Side chain changes in a minibinder against YhbY

The target is the ribosome assembly RNA-binding protein YhbY from Chromatiales: MNLTARQRQYLRAEAHHLKPVVLLGQHGLTEAVLAEIEQALETHELIKVRVPGVERDEKREIIEAITAQTLSTLVQTVGHVAVLFRPRASYSDFNLPRPGNSPRQ

The starting design is a 78-residue minibinder: DREEDIKQLRKHMKFILKMLKKYLKNKEIHSPAYLAFLERIFKRIKIYVKEYGGDLEEIFKEIQEVWKKIIEQQKEAQ

The two are predicted to dock like this:
């Protein structure tokens, strides 16, 4: 799912007060951790995941593996926290902003 | 944007296909929970593939073919 700049900003604001619901440990992205992330995405749609303190390339690879296997979108990364979004197929609790009607500016 | 959504899904599907081929080549054994997780992801991918069509159908067919072999390999290990 691709997010517009307005939708991304909206989700960043919604995520601001969230606490990480999944913490990756020293073993990184395990099958059990993936199952936790999947369940959290289905329950909450917008979540924070704490990624291990590893080098930049490895962190990027871990996040890519998460998003590919969960079909989620990376909203932002703040330090060691990745904000992920995946709306439910049939309904979403998030009212993503739509492009405004022209003319507005 | 429809085209950007298709490009992102294609990237995810290619990552998954490469991952599954590695599982098959290395004869990896996975937990039932992980296998069930992947099957749920494939069901979601199938919905998008039906909507978008094109080369995604061919990639999904390859995913299904590799997956079938992985499941057969898991049964032989039991």
């Amino acid at each position: 799912m691709n997010l517009t700049a307005r939708q991304r900003q909206y989700l960043r604001a919604e995520a601001h007060h969230l606490k990480p619901v999944v913490l990756l440990g020293q073993h990184g992205l395990t099958e059990a951790v993936l199952a936790e992330i999947e369940q959290a995405l289905e329950t909450h749609e917008l979540i924070k995941v704490r990624v291990p303190g590893v080098e930049r390339d490895e962190k990027r690879e871990i996040i890519e593996a998460i998003t590919a296997q969960t079909l989620s979108t990376l909203v932002q990364t703040v330090g060691h926290v990745a904000v992920l979004f995946r709306p439910r197929a049939s309904y979403s609790d998030f009212n993503l902003p739509r492009p405004g009607n022209s003319p507005r500016q | 944007d429809r085209e950007e959504d298709i490009k992102q899904l294609r990237k995810h599907m290619k990552f998954i296909l490469k991952m599954l081929k590695k599982y098959l080549k290395n004869k990896e054994i996975h937990s039932p929970a992980y296998l069930a997780f992947l099957e749920r992801i494939f069901k979601r991918i199938k919905i998008y593939v039906k909507e978008y069509g094109g080369d995604l159908e061919e990639i999904f067919k390859e995913i299904q073919e590799v997956w079938k072999k992985i499941i057969e390999q898991q049964k032989e290990a039991q």

The site includes the target's helical stretch from Ala65 to Thr70, the adjoining Leu71 and Ser72, and a helix carrying Glu31, Glu38 and Glu42. Met1, Asn2 and the loop around Arg86 complete it. The binder meets this surface mainly with its first two helices. All structures and binding effects here are computed, and none has been measured. Each variant is built on and compared with the best design so far, called the reference.

For the R40K variant, the interface is predicted to bind better. Arg40, on the binder's second helix, only grazes the target's Glu38, and lysine keeps the positive charge without making a lasting contact. The contacts don't explain the gain, but Lys40 is carried forward.

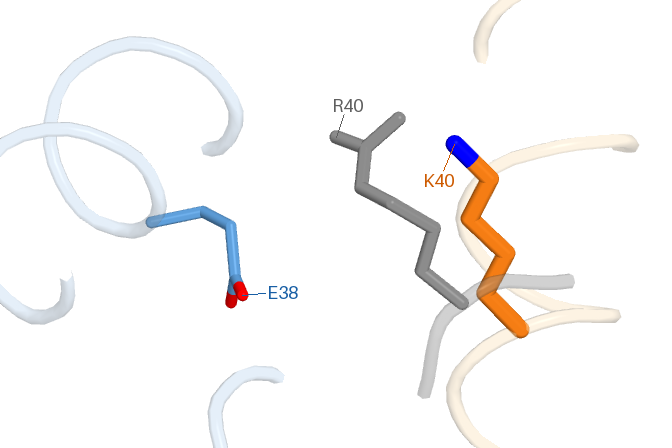
R40K near the target's Glu38, with the old side chain gray, the new one orange and target residues blue, as in all close-ups. Only one of the repeated predictions is pictured each time, with dashes for its possible hydrogen bonds; the text goes by what most predictions agree on, which may be fewer bonds.

Predicted binding after Y34S is far worse than that of the reference. Tyr34, on the second helix, rests against the target's Glu31 and hydrogen bonds to its Gln69. With serine, the binder has no reliable placement. Serine has a hydroxyl too, but presumably lacks the reach and surface of the ring.

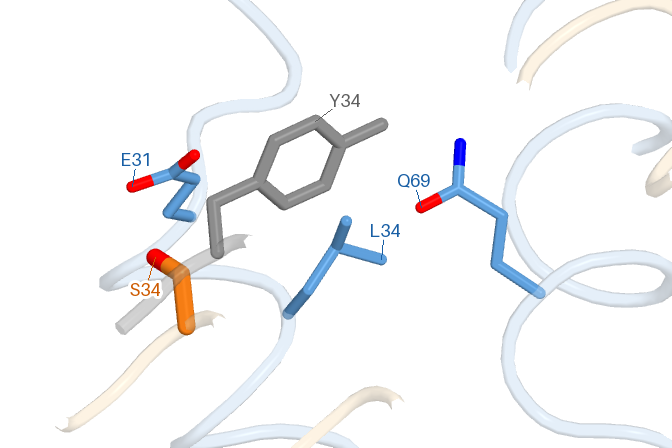
Y34S with the target's Glu31, Leu34 and Gln69.

Introducing Q8R is expected to lower binding sharply. Gln8, on the first helix, lies against the target's Met1 and hydrogen bonds to its backbone. The arginine variant finds no convincing binding mode, perhaps because a long cation fits poorly beside the target's amino terminus.

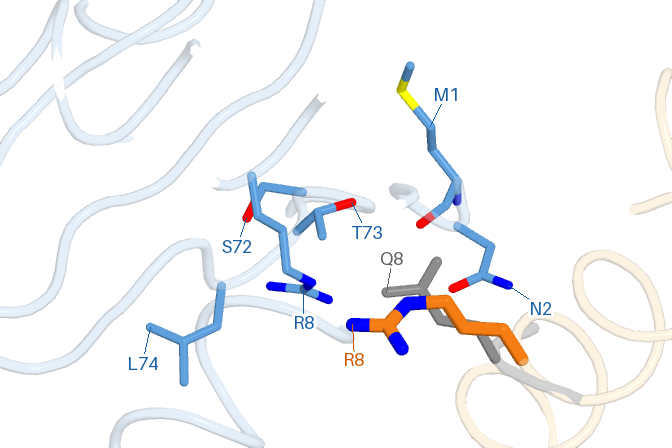
Q8R with target residues including Met1, Asn2 and Ser72.

Relative to the reference, K11L+A33V probably binds worse in the model. The binder's Lys11 and Ala33 only brush the target's Glu64 and Glu31, respectively, and neither replacement makes a steady contact. Losing a positive charge near Glu64 could matter, though the two changes can't be separated.

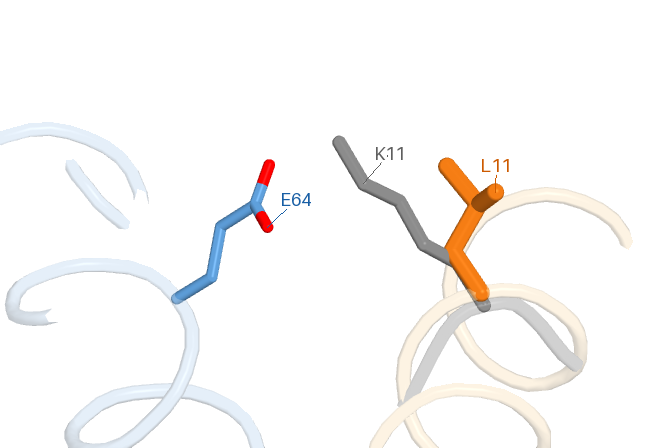
K11L near the target's Glu64.

Introducing Y34A greatly decreases predicted affinity. Alanine can supply neither the packing on the target's Glu31 nor the hydrogen bond to its Gln69, and the binder's position becomes uncertain. Together with the serine result, this suggests that a small side chain is not enough here.

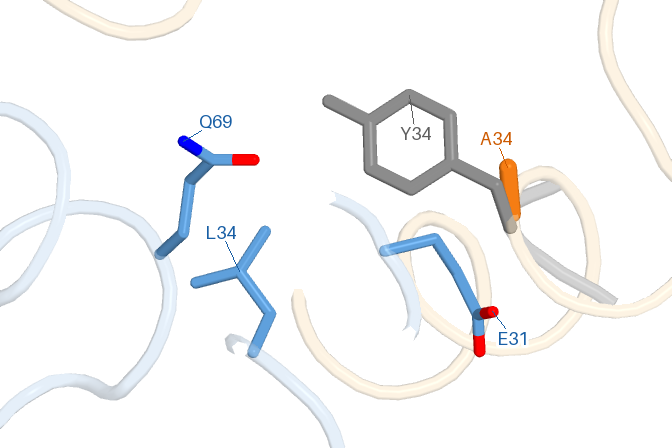
Y34A laid onto the reference pose, with the target's Glu31, Leu34 and Gln69.

For the R2Y variant, the modelled interface binds about the same. Neither arginine nor tyrosine at the start of the first helix keeps in touch with the target, which likely explains the indifference. The reference keeps Arg2.

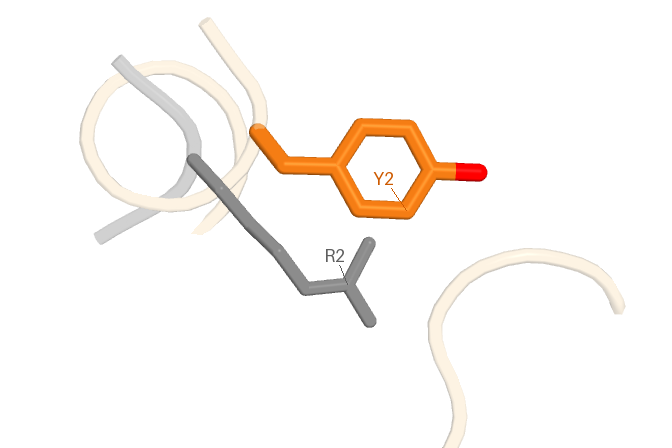
R2Y, with no target residue close enough to draw.

Computed binding after H12V is far worse than that of the reference. His12, on the first helix, sits against the target's Thr67, Ala68 and Leu71, while the valine variant has no well-defined complex. A short, branched side chain may be unable to cover that patch.

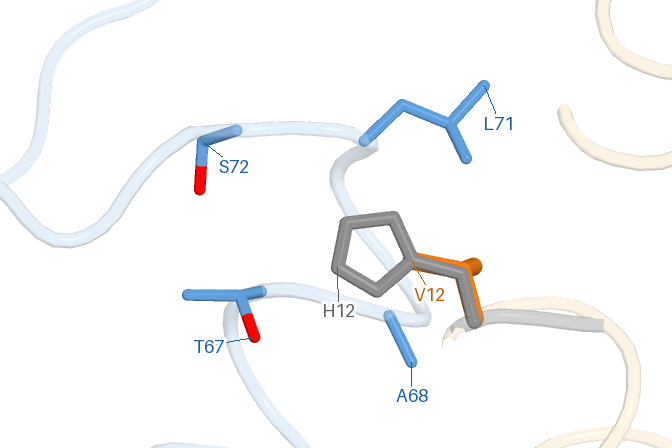
H12V laid onto the reference pose, with the target's Thr67, Ala68, Leu71 and Ser72.

Introducing Q8N+A33E is predicted to lower binding a great deal, and no dependable pose remains. Asparagine is one methylene shorter than the binder's Gln8 and may miss the backbone of the target's Met1. The binder's new Glu33 also puts a negative charge near the target's Glu31. Either could be responsible.

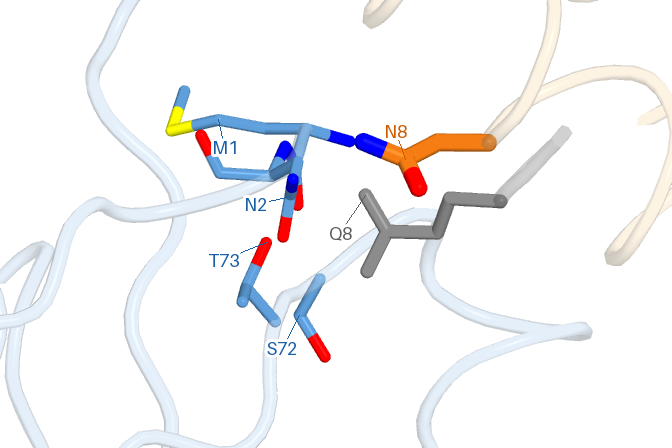
Q8N with the target's Met1, Asn2, Ser72 and Thr73.

Relative to the reference, D1S+M19F is expected to bind far worse. The binder's Asp1 has no steady target contact, whereas Met19, on the first helix, leans on the target's Gln69. The variant does not dock convincingly. A rigid ring crowding Gln69 is the likelier cause, although it isn't tested alone.

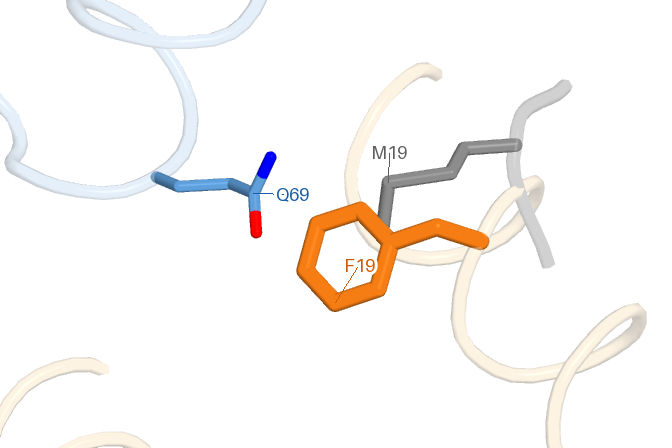
M19F beside the target's Gln69.

Introducing F37L decreases computed affinity. Phe37, on the second helix, spans the target's Leu34, Glu38 and Gln69, and leucine keeps only the first two. Elsewhere, the binder's Ile41 picks up the target's Thr70, but its Gln8 loses the hydrogen bond to Met1. The broad ring seems better suited to bridging the two target helices.

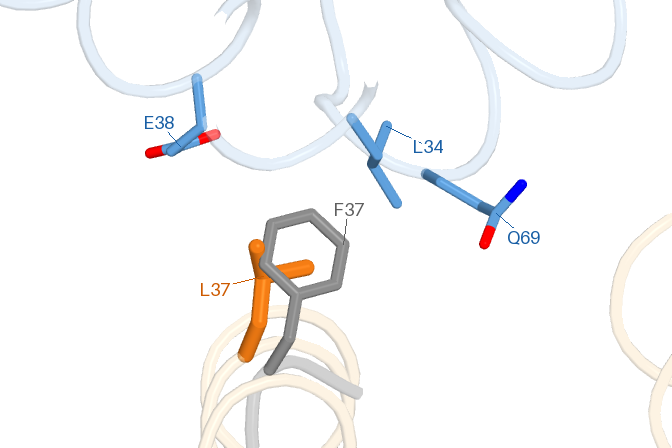
F37L with the target's Leu34, Glu38 and Gln69.

For the M19L variant, the interface is predicted to bind far worse. Methionine's contact with the target's Gln69 gives way to an unresolved pose. Leucine is similarly hydrophobic, so shape may be the issue: like phenylalanine, it branches at the gamma carbon, where methionine is slim and flexible.

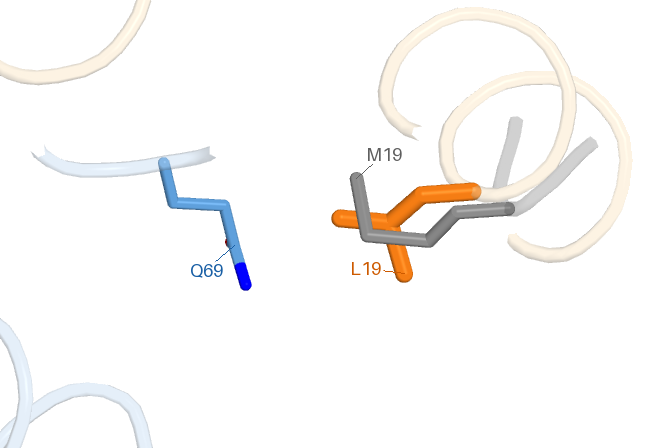
M19L beside the target's Gln69.

Modelled binding after I16E+I41V is far worse than that of the reference. The binder's Ile16 contacts the target's Ala68, and its Ile41 contacts Gln69 and Leu71. The variant has no trustworthy placement. Burying a carboxylate and trimming a hydrophobic contact could both be costly, and their shares are unknown.

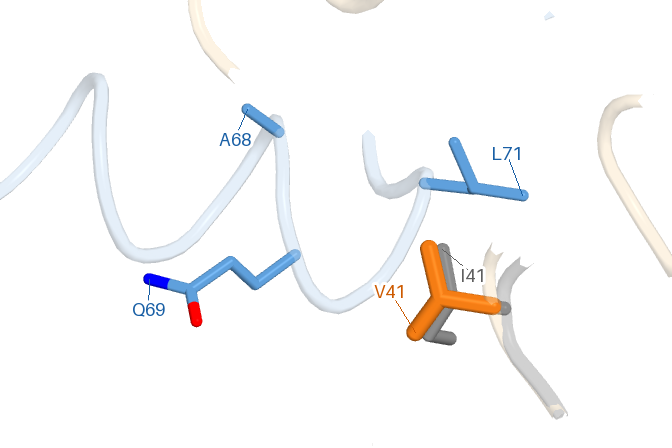
I41V laid onto the reference pose, with the target's Ala68, Gln69 and Leu71.

Introducing Y34F+F37L is expected to lower binding steeply, leaving the pose in doubt. Phenylalanine at binder position 34 lacks the hydroxyl that bonds to the target's Gln69, and leucine at 37 removes a ring that packs on that same residue. F37L alone does less harm, so the missing hydroxyl probably adds to the loss in this setting.

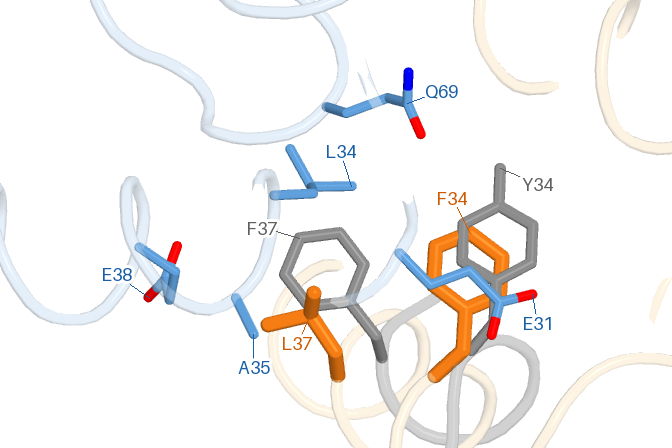
Y34F+F37L with the target's Glu31, Leu34, Ala35, Glu38 and Gln69.

Relative to the reference, M19V is predicted to bind far better, and it is carried forward. Valine only skims the target's Gln69, while the binder's Phe15 now packs there and its Glu4 backbone hydrogen bonds to the target's Asn2. A shorter side chain may let the helix settle in a way that leucine and phenylalanine prevent.

The gain comes despite the binder's His12 losing Thr67, its Phe15 losing Glu64, and its Glu28 approaching the like-charged Glu31 of the target. Tyr34 also gives up its hydrogen bond to Gln69, so that bond appears dispensable in this arrangement.

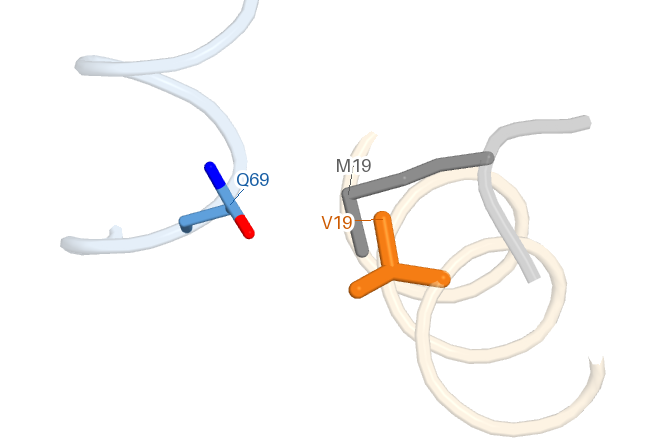
M19V beside the target's Gln69.

Introducing H12K+L38R increases predicted affinity, and both changes join the reference. Lys12 keeps histidine's packing on the target's Ala68 and Leu71 and adds a hydrogen bond to the backbone of Ser72, a reach that valine lacks. On the second helix, Arg38 hydrogen bonds to the target's Gln69, where leucine had no steady contact. The binder's Phe37 and Lys40 gain packing on the target's Ala35 and Glu38, respectively, while its Gln8 lets go of Met1. Both new hydrogen bonds plausibly help, but neither change is tested alone.

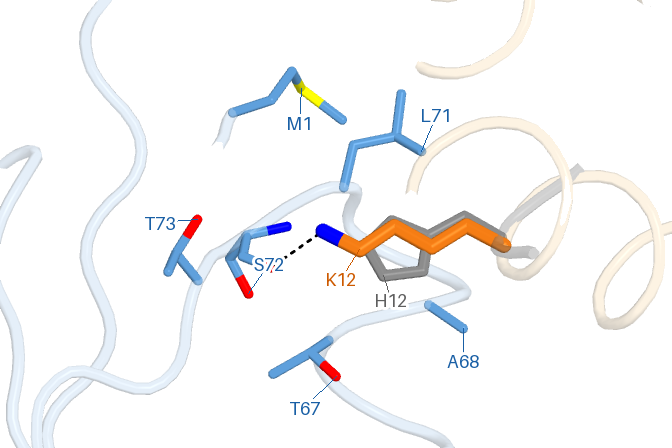
H12K with target residues including Ala68, Leu71 and Ser72.

For the Y23K variant, the modelled interface binds better, and the change is kept. Tyr23, late in the first helix, hardly reaches the target's Glu31, whereas lysine forms a salt bridge with it. The added charge may also offset the binder's nearby Glu28.

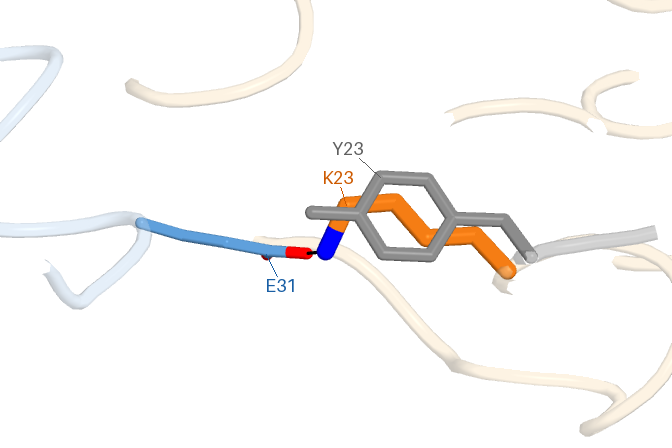
Y23K beside the target's Glu31.

The best design overall carries H12K+M19V+Y23K+L38R+R40K. It has a confidently modelled interface and is predicted to bind far better than the start: DREEDIKQLRKKMKFILKVLKKKLKNKEIHSPAYLAFREKIFKRIKIYVKEYGGDLEEIFKEIQEVWKKIIEQQKEAQ

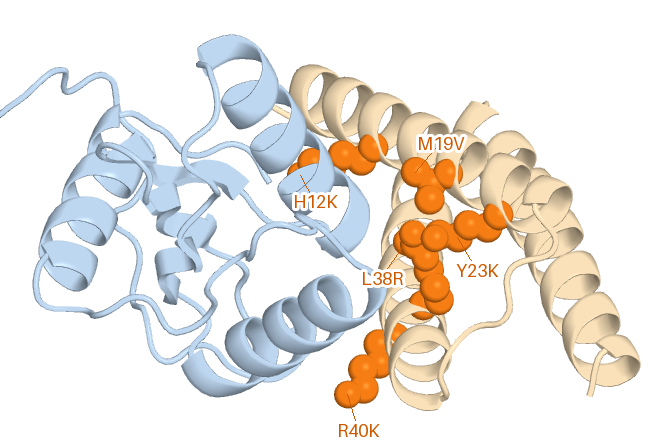
The final complex, with the target pale blue, the binder pale orange and the changed side chains as orange spheres.

The predictions favor a binder that covers the target's Ala68 to Leu71 with hydrophobic side chains, here Phe15, Ile16, Phe37, Ile41 and Ile45. They also favor tyrosine at binder position 34 against the target's Glu31, glutamine at 8 near its amino terminus, and a compact valine at 19. Long, positive side chains suit the surrounding polar groups: Lys23 pairs with the target's Glu31, Lys40 lies on Glu38, and Lys12 and Arg38, tested only together, reach Ser72 and Gln69.

The predictions disfavor small residues at binder positions 12 and 34, leucine at 19 or 37, and arginine at 8, so positive charge does not help everywhere. Phenylalanine at 19 and glutamate at 16 or 33 also look unwise, though that evidence comes only from paired changes.